The target is the tail completion protein gp17 from Ruminococcus.

Target sequence: MMYRKLGFAELAAAVLQVLRENTAYDVYDAVPEDAESPFLFAEVVGKRDSSSKTTWKETFVLHIHCIAKPSRARTEVYQMIQKAEEAMTAPLELPQGVECLTQTETGVQAMQLDETGEWHAVLGYEIMTSYGLKCK

Starting minibinder sequence: MSELEREFIRRYRRQFFIYLLSHFVRFEQAGASEEERDREMREAMEEFFAKIRRAARNDEEYRDFSDEDLREIAEVFEELFERFMREANQ

In silico complex, binder last:
């Protein structure tokens, strides 16, 4: 019996949907050349095997970038972080047969001011999926 | 440097900053030493240069850039890279 595993594109789509439905920001998986701040950018960085002896599992690493409009203060990027984190508490819509076991916030990974005056922040997530028993 | 070259730089500099930050975070998460990370980041910068060189050649607006023009553009991006790394290492 073959299990359906979650694809990178399916996870990216689920994350984009959650962010688009639950924030007022533009959200991209490929940032347009003419994108205007503020916006969010989500990328699936990769995955690793996280199976137990008996169960097929994977852990995906996800980054959400917050790019704030130019400002003297960090207020805009802090607000974006809060809104993105709140949006990510909503359930991801994953395909049938794919169960999200955990969704872990790994926190703000970086925050840096671009010379354009735009603050950038990177939020980290780990998403563990389960597919079923190994020995059936 | 021509105005067209400056426009090209402005068009790609935000993507470059996002690219650098994304890679820097990935190398930090992997537990690389500062020296290993700096080496990997320079390799990533070179990969970005290759990408934008191809983009310029495939865009009718920019395809007439000479090799000298592209070298001047790369020098600007290298300076942006050095500034990024100094700030990221603070």

All structures and outcomes here are computed predictions, not laboratory measurements.

## Round 1: Position 25

V25I is expected to weaken binding relative to the starting design. Val25, in the binder's first helix, rests against the target's His63, Gln109 and Val122. Isoleucine adds just one carbon, yet the variant cannot be placed reliably on the target, which suggests a snug site. Valine stays.

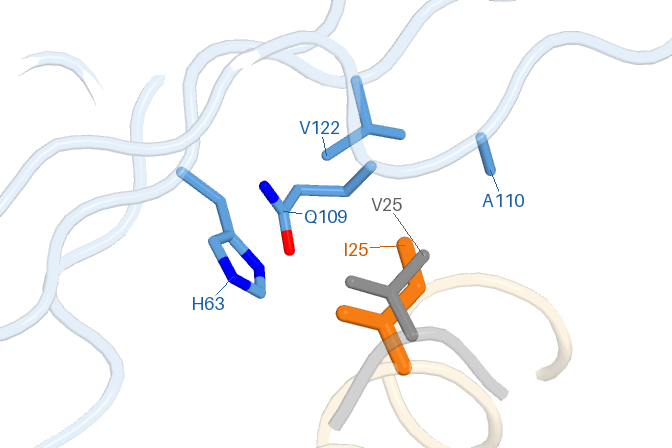
V25I near target His63, Gln109 and Val122, with the old side chain gray, the new one orange and target residues blue. Each close-up shows one of several predicted models, with close polar atoms joined by dashes; some don't hold up in repeat predictions, and the text doesn't count them.

## Round 2: Position 21

L21K likely makes a far poorer binder than the best design so far. Leu21, a helical turn earlier, lies on the target's Ala110 and Val122. With lysine there is no dependable model of the complex, perhaps because these nonpolar strand residues cannot compensate for burying a charge. Leucine is retained.

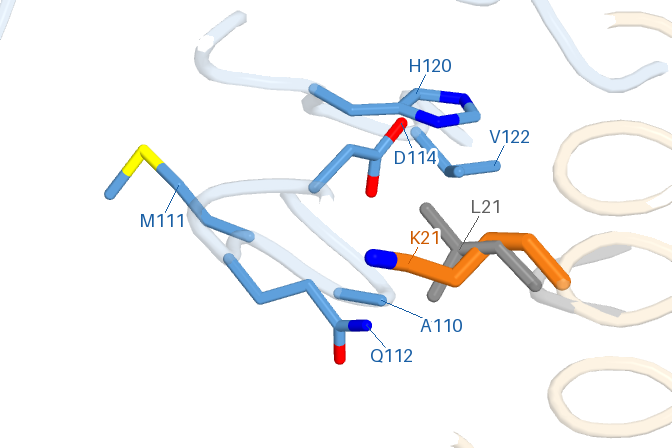
L21K with target Ala110, His120 and Val122.

## Round 3: Position 17

For F17M, the model expects binding to hold. Phe17, also in helix 1, covers the target's Gln112, Asp114 and His120. Methionine touches Asp114 and Glu115 instead, while the binder's Leu21 picks up His120 and its Arg13 meets Thr116. A flexible hydrophobic side chain apparently can stand in for the ring, but without a gain it is not adopted.

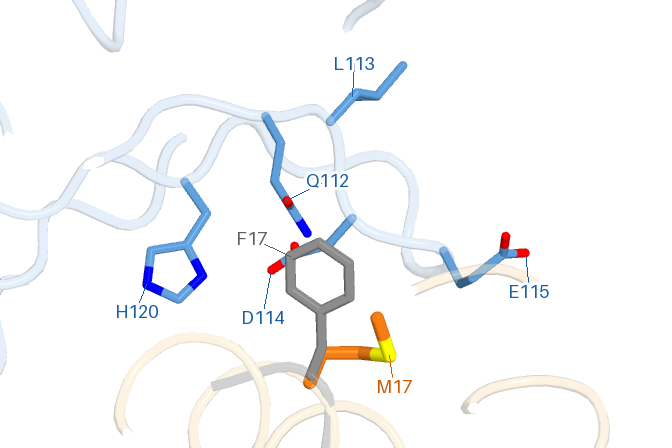
F17M with target Gln112, Asp114, Glu115 and His120.

## Round 4: Position 22

If S22N were made, binding would probably be compromised. The hydroxyl of Ser22, in helix 1, forms a hydrogen bond with Glu43 on a target strand. Asparagine can also donate hydrogen bonds, but the variant's placement is uncertain, and its amide may be too bulky for the space. Serine stays.

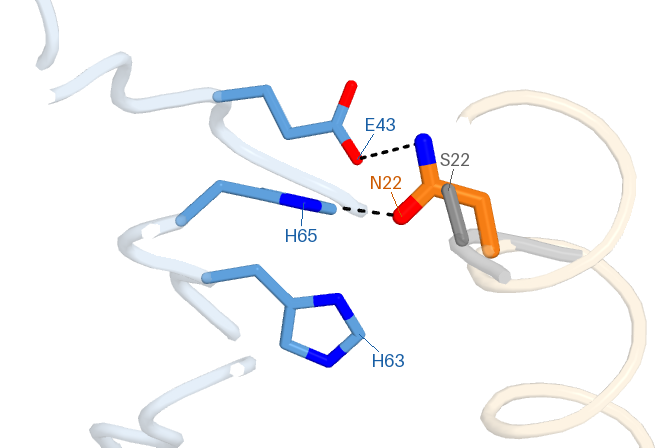
S22N with target Glu43, His63 and His65.

## Round 5: Position 17

F17E is expected to weaken binding greatly, and it yields no trustworthy bound structure. Glutamate removes the nonpolar surface that phenylalanine and methionine share. It also brings a negative charge toward the target's Asp114 and Glu115, where repulsion is plausible. The substitution is dropped.

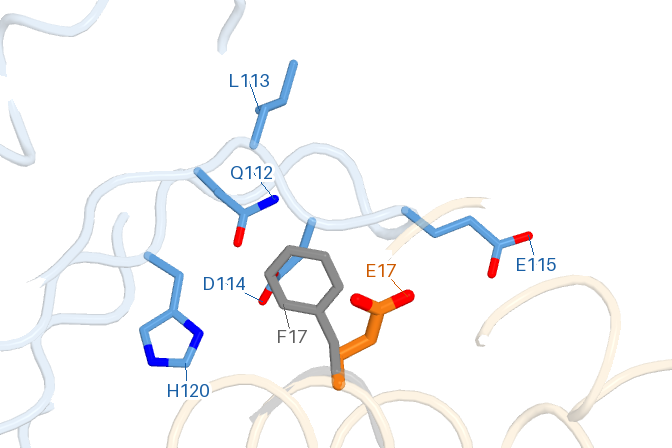
F17E with target Gln112, Asp114, Glu115 and His120.

## Round 6: Position 22

S22F likely gives a poorer binder than the best design so far. Phenylalanine cannot make serine's hydrogen bond to the target's Glu43, and the complex is no longer modelled with confidence. Since a polar and a nonpolar enlargement both fare worse, the site seems to suit a small hydroxyl side chain, and serine remains.

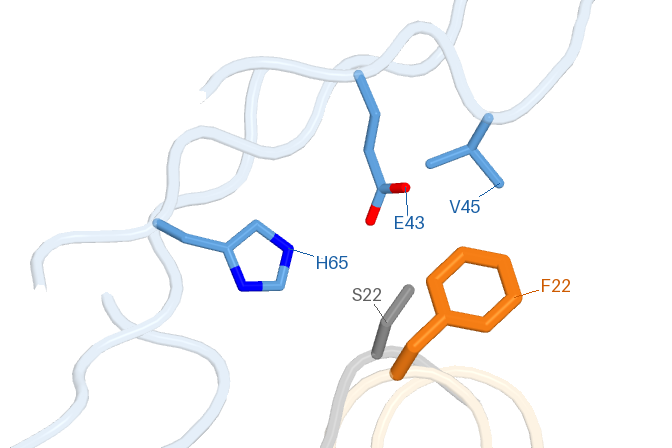
S22F with target Glu43, Val45 and His65.

## Round 7: Position 18

For I18E, the model expects binding to fall sharply. Ile18, in helix 1, nestles among the target's Phe39, Phe41, Ile67 and His120. The variant finds no reliable binding position, probably because a carboxylate is costly to strip of water and bury in so hydrophobic a patch. Glutamate is rejected.

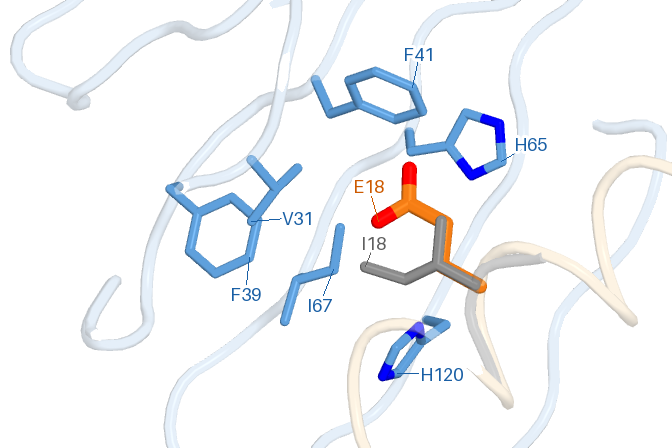
I18E laid onto the earlier design's pose, with target Phe39, Phe41, Ile67 and His120.

## Round 8: Position 21

If L21I were made, binding would probably suffer. Isoleucine matches leucine in size and hydrophobicity but branches closer to the backbone, and with it the docking becomes uncertain. The target's Ala110 and Val122 therefore appear to select for shape as well as nonpolar character. Leucine stays.

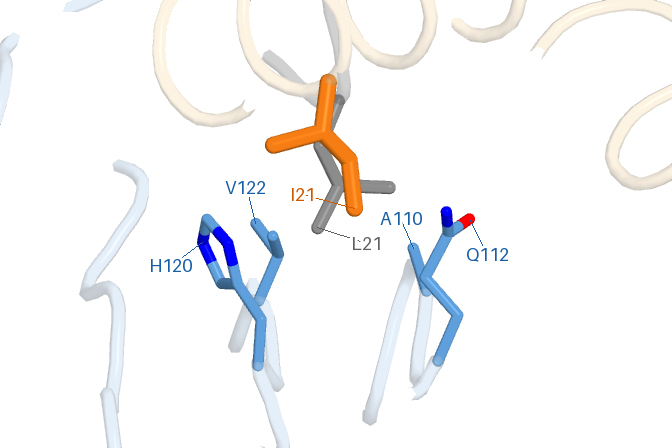
L21I with target Ala110, His120 and Val122.

## Round 9: Positions 11 and 84

R11A/F84L is expected to weaken binding. The binder's Arg11 forms a salt bridge with Glu33 in a target loop, while Phe84, in helix 3, leans on the target's Gln112. Alanine cannot form that bridge, and leucine offers a smaller surface. With no dependable structure and both changes made together, neither can be singled out, and neither is kept.

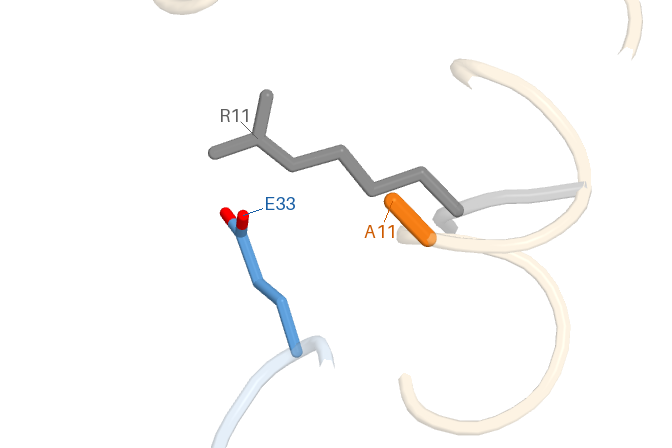
R11A with target Glu33.

## Round 10: Positions 12 and 88

Y12L/A88P is likely on par with the best design so far. In helix 1, Tyr12's hydrogen bond to the target's Glu33 gives way to simple packing by leucine. Near the end of helix 3, Ala88 only grazes the target's Gln112, and proline makes no lasting contact.

Elsewhere, the binder's Leu21 and Asn89 gain contact with the target's His120 and Ala110, respectively, while its Arg11, Phe17 and Arg83 each lose some packing. These shifts may cancel out. The pair is not carried forward.

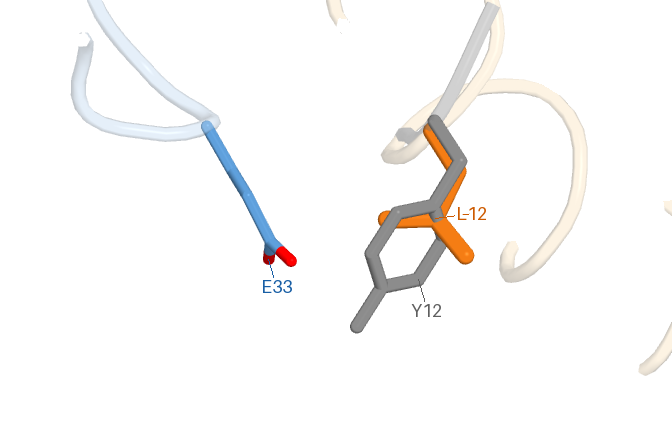
Y12L with target Glu33.

## Round 11: Positions 84 and 87

For F84L/E87V, the model expects binding to fall steeply. Both positions lie in helix 3, where Phe84 meets the target's Gln112 and Glu87 only brushes Gln112 and Leu113. No convincing complex emerges. F84L has now appeared in two unfavorable pairs, which casts suspicion on losing the ring, although it is never tested alone. Both substitutions are discarded.

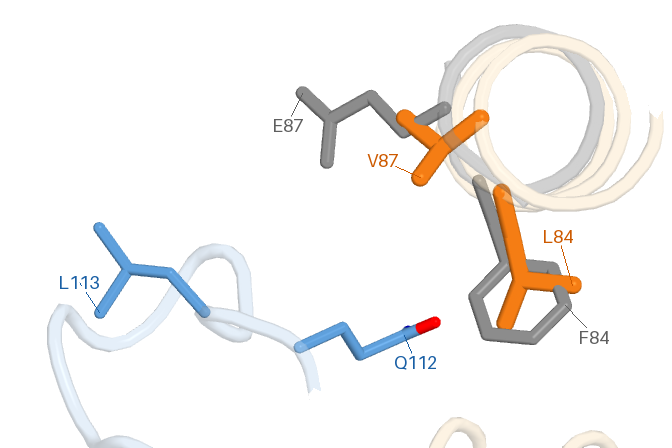
F84L/E87V with target Gln112 and Leu113.

## Round 12: Position 14

If R14H were made, binding would probably be improved. Arg14, in helix 1, lies on the target's Phe39, hydrogen bonds to the backbone of Ala35 and forms a salt bridge with Glu118. Histidine preserves the first two interactions, and it both packs against and hydrogen bonds to Glu118.

The binder's Arg13 switches its salt bridge from the target's Glu115 to Glu118 and gains a hydrogen bond to Thr116, while Ile18 loses touch with the target's His120. The compact ring may leave room for two binder residues to share Glu118. This variant becomes the best design so far.

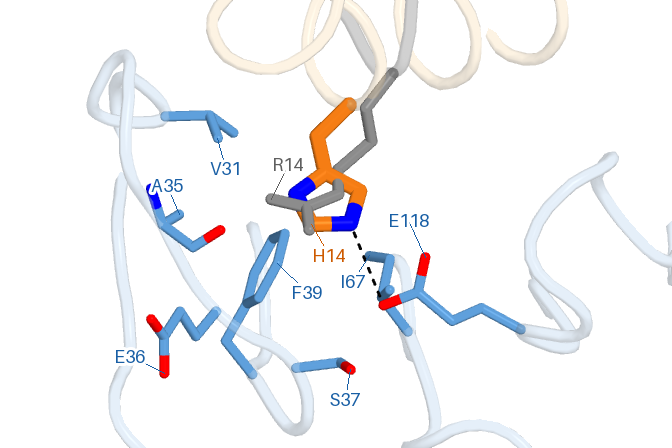
R14H with target Ala35, Phe39 and Glu118.

## Round 13: Position 17

F17H is expected to weaken binding greatly compared with the R14H design, and its placement on the target is unreliable. Histidine is aromatic, but smaller and more polar than phenylalanine. Taken with the methionine and glutamate results, this suggests that hydrophobicity matters more than a ring beside the target's Gln112, Asp114 and His120. Phenylalanine stays.

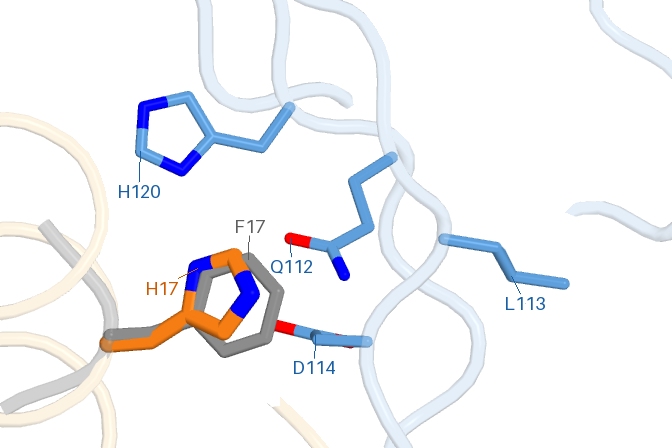
F17H with target Gln112, Asp114 and His120.

## Round 14: Position 88

A88G likely makes a far poorer binder than the best design so far, with no credible bound arrangement. Ala88's faint contact with the target's Gln112 does not explain so large an effect. Glycine might loosen the end of helix 3, though proline was tolerated here alongside Y12L, so the cause remains unclear. Alanine is kept.

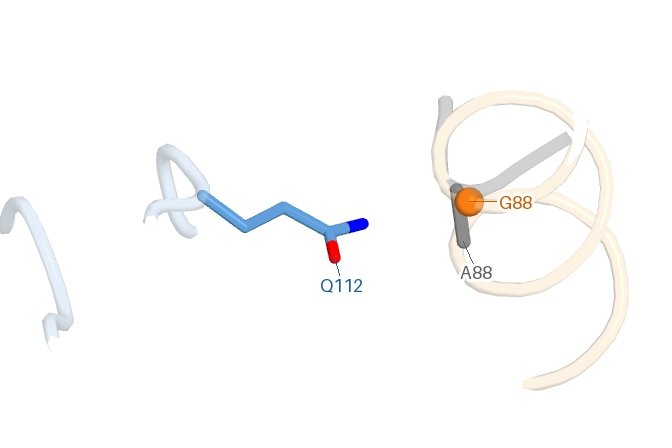
A88G with target Gln112.

## Round 15: Positions 18 and 28

For I18T/E28R, the model expects binding to rise. At this stage Ile18 touches the target's Val31, Phe39, Phe41, His65 and Ile67. Threonine, smaller but similarly branched and uncharged, retains Val31, Phe41 and Ile67. Farther along helix 1, Glu28 has no stable partner, whereas arginine hydrogen bonds to the backbone of the target's Gln109.

The binder's Arg11 also engages the target's Asp34 through packing, a salt bridge and a backbone hydrogen bond. Reversing the charge at position 28 may suit this acidic target, but the gain cannot be assigned to either substitution alone. Both are carried forward.

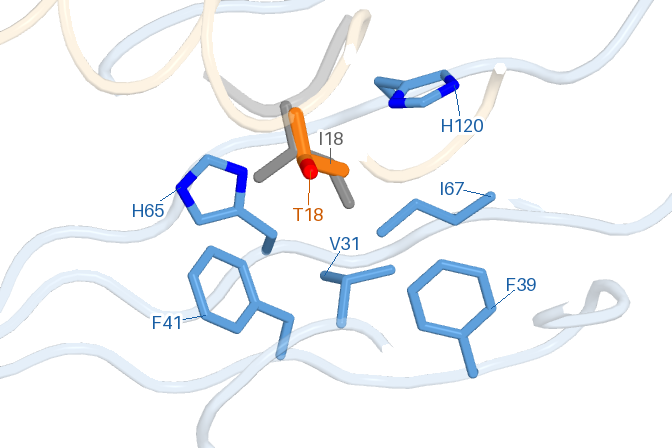
I18T with target Val31, Phe39, Phe41, His65 and Ile67.

## Round 16: Position 80

If L80Q were made, binding would probably be strengthened. Leu80, in helix 3, sits against Glu115 in a target loop. Glutamine maintains that contact, and its polar amide may be a better neighbor for a carboxylate.

The binder's Arg13 gains a salt bridge to the target's Glu36, Gln15 packs against Glu33, and Arg83 against Glu115. In exchange, Arg13 loses its packing on Thr116, and hydrogen bonds from His14 to the Ala35 backbone and from the Phe84 backbone to Gln112 disappear. The benefit may thus be spread across the interface. L80Q joins the best design so far.

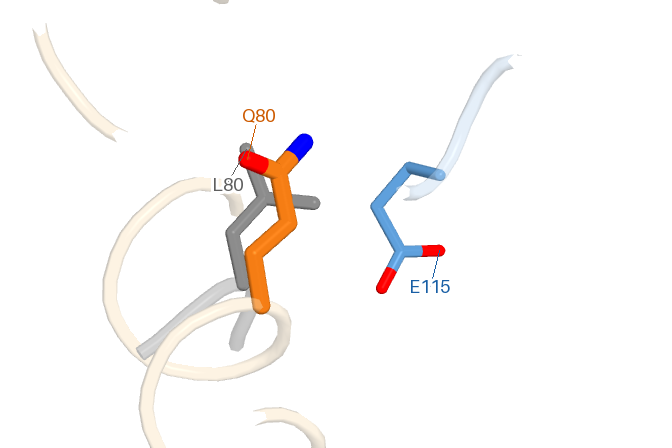
L80Q with target Glu115.

## Round 17: Position 13

R13Y is expected to weaken binding. Arg13, in helix 1, forms salt bridges with the target's Glu36 and Glu118 and a hydrogen bond with Thr116. Tyrosine instead lies against Asp114 and Thr116 and hydrogen bonds to the backbone of Glu115. The binder's His14 regains its bond to the target's Ala35, while the Ala88 backbone loses one to Gln112. A neutral ring apparently cannot make up for the lost charge pairing, so arginine stays.

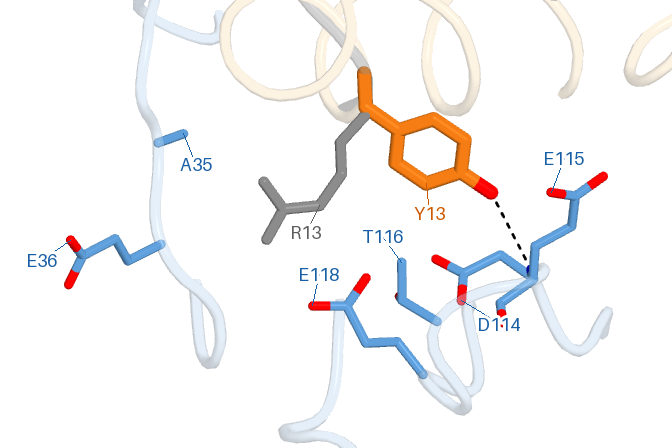
R13Y with target Glu36, Asp114, Glu115, Thr116 and Glu118.

## The resulting design

The best design overall carries R14H/I18T/E28R/L80Q. Its interface is modelled with confidence, and it is predicted to bind far better than the starting design.

Final sequence: MSELEREFIRRYRHQFFTYLLSHFVRFRQAGASEEERDREMREAMEEFFAKIRRAARNDEEYRDFSDEDLREIAEVFEEQFERFMREANQ

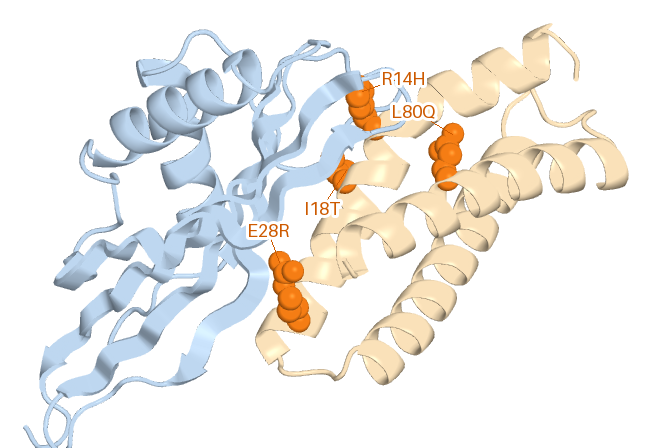
The whole final complex, with the target pale blue, the binder pale orange and the side chains that differ from the start as orange spheres.

## What the target asks of a binder

The predictions favor a helix laid across the target's strands, with closely fitted side chains at its center. On the binder, that means a hydrophobic phenylalanine or methionine at 17, leucine at 21 by the target's Val122, valine at 25 by His63 and Gln109, and serine at 22 for Glu43. Position 18 suits an uncharged, branched residue against the target's Phe41 and Ile67: isoleucine, or threonine when accompanied by Arg28.

Around this center, the predictions favor positive and polar partners for the target's acidic residues. Binder Arg11 pairs with Glu33 and Asp34, Arg13 with Glu36 and Glu118, His14 with Glu118, and Gln80 and Arg83 with Glu115. At the far end of helix 1, Arg26 pairs with the target's Glu43, and Arg28 and Gln29 hydrogen bond to Gln109, though none of these three is tested alone.

The predictions disfavor charges at binder positions 17, 18 and 21, histidine at 17, larger residues at 22 and 25, isoleucine at 21, tyrosine at 13 and glycine at 88. Less certainly, they also argue against giving up the ring of Phe84.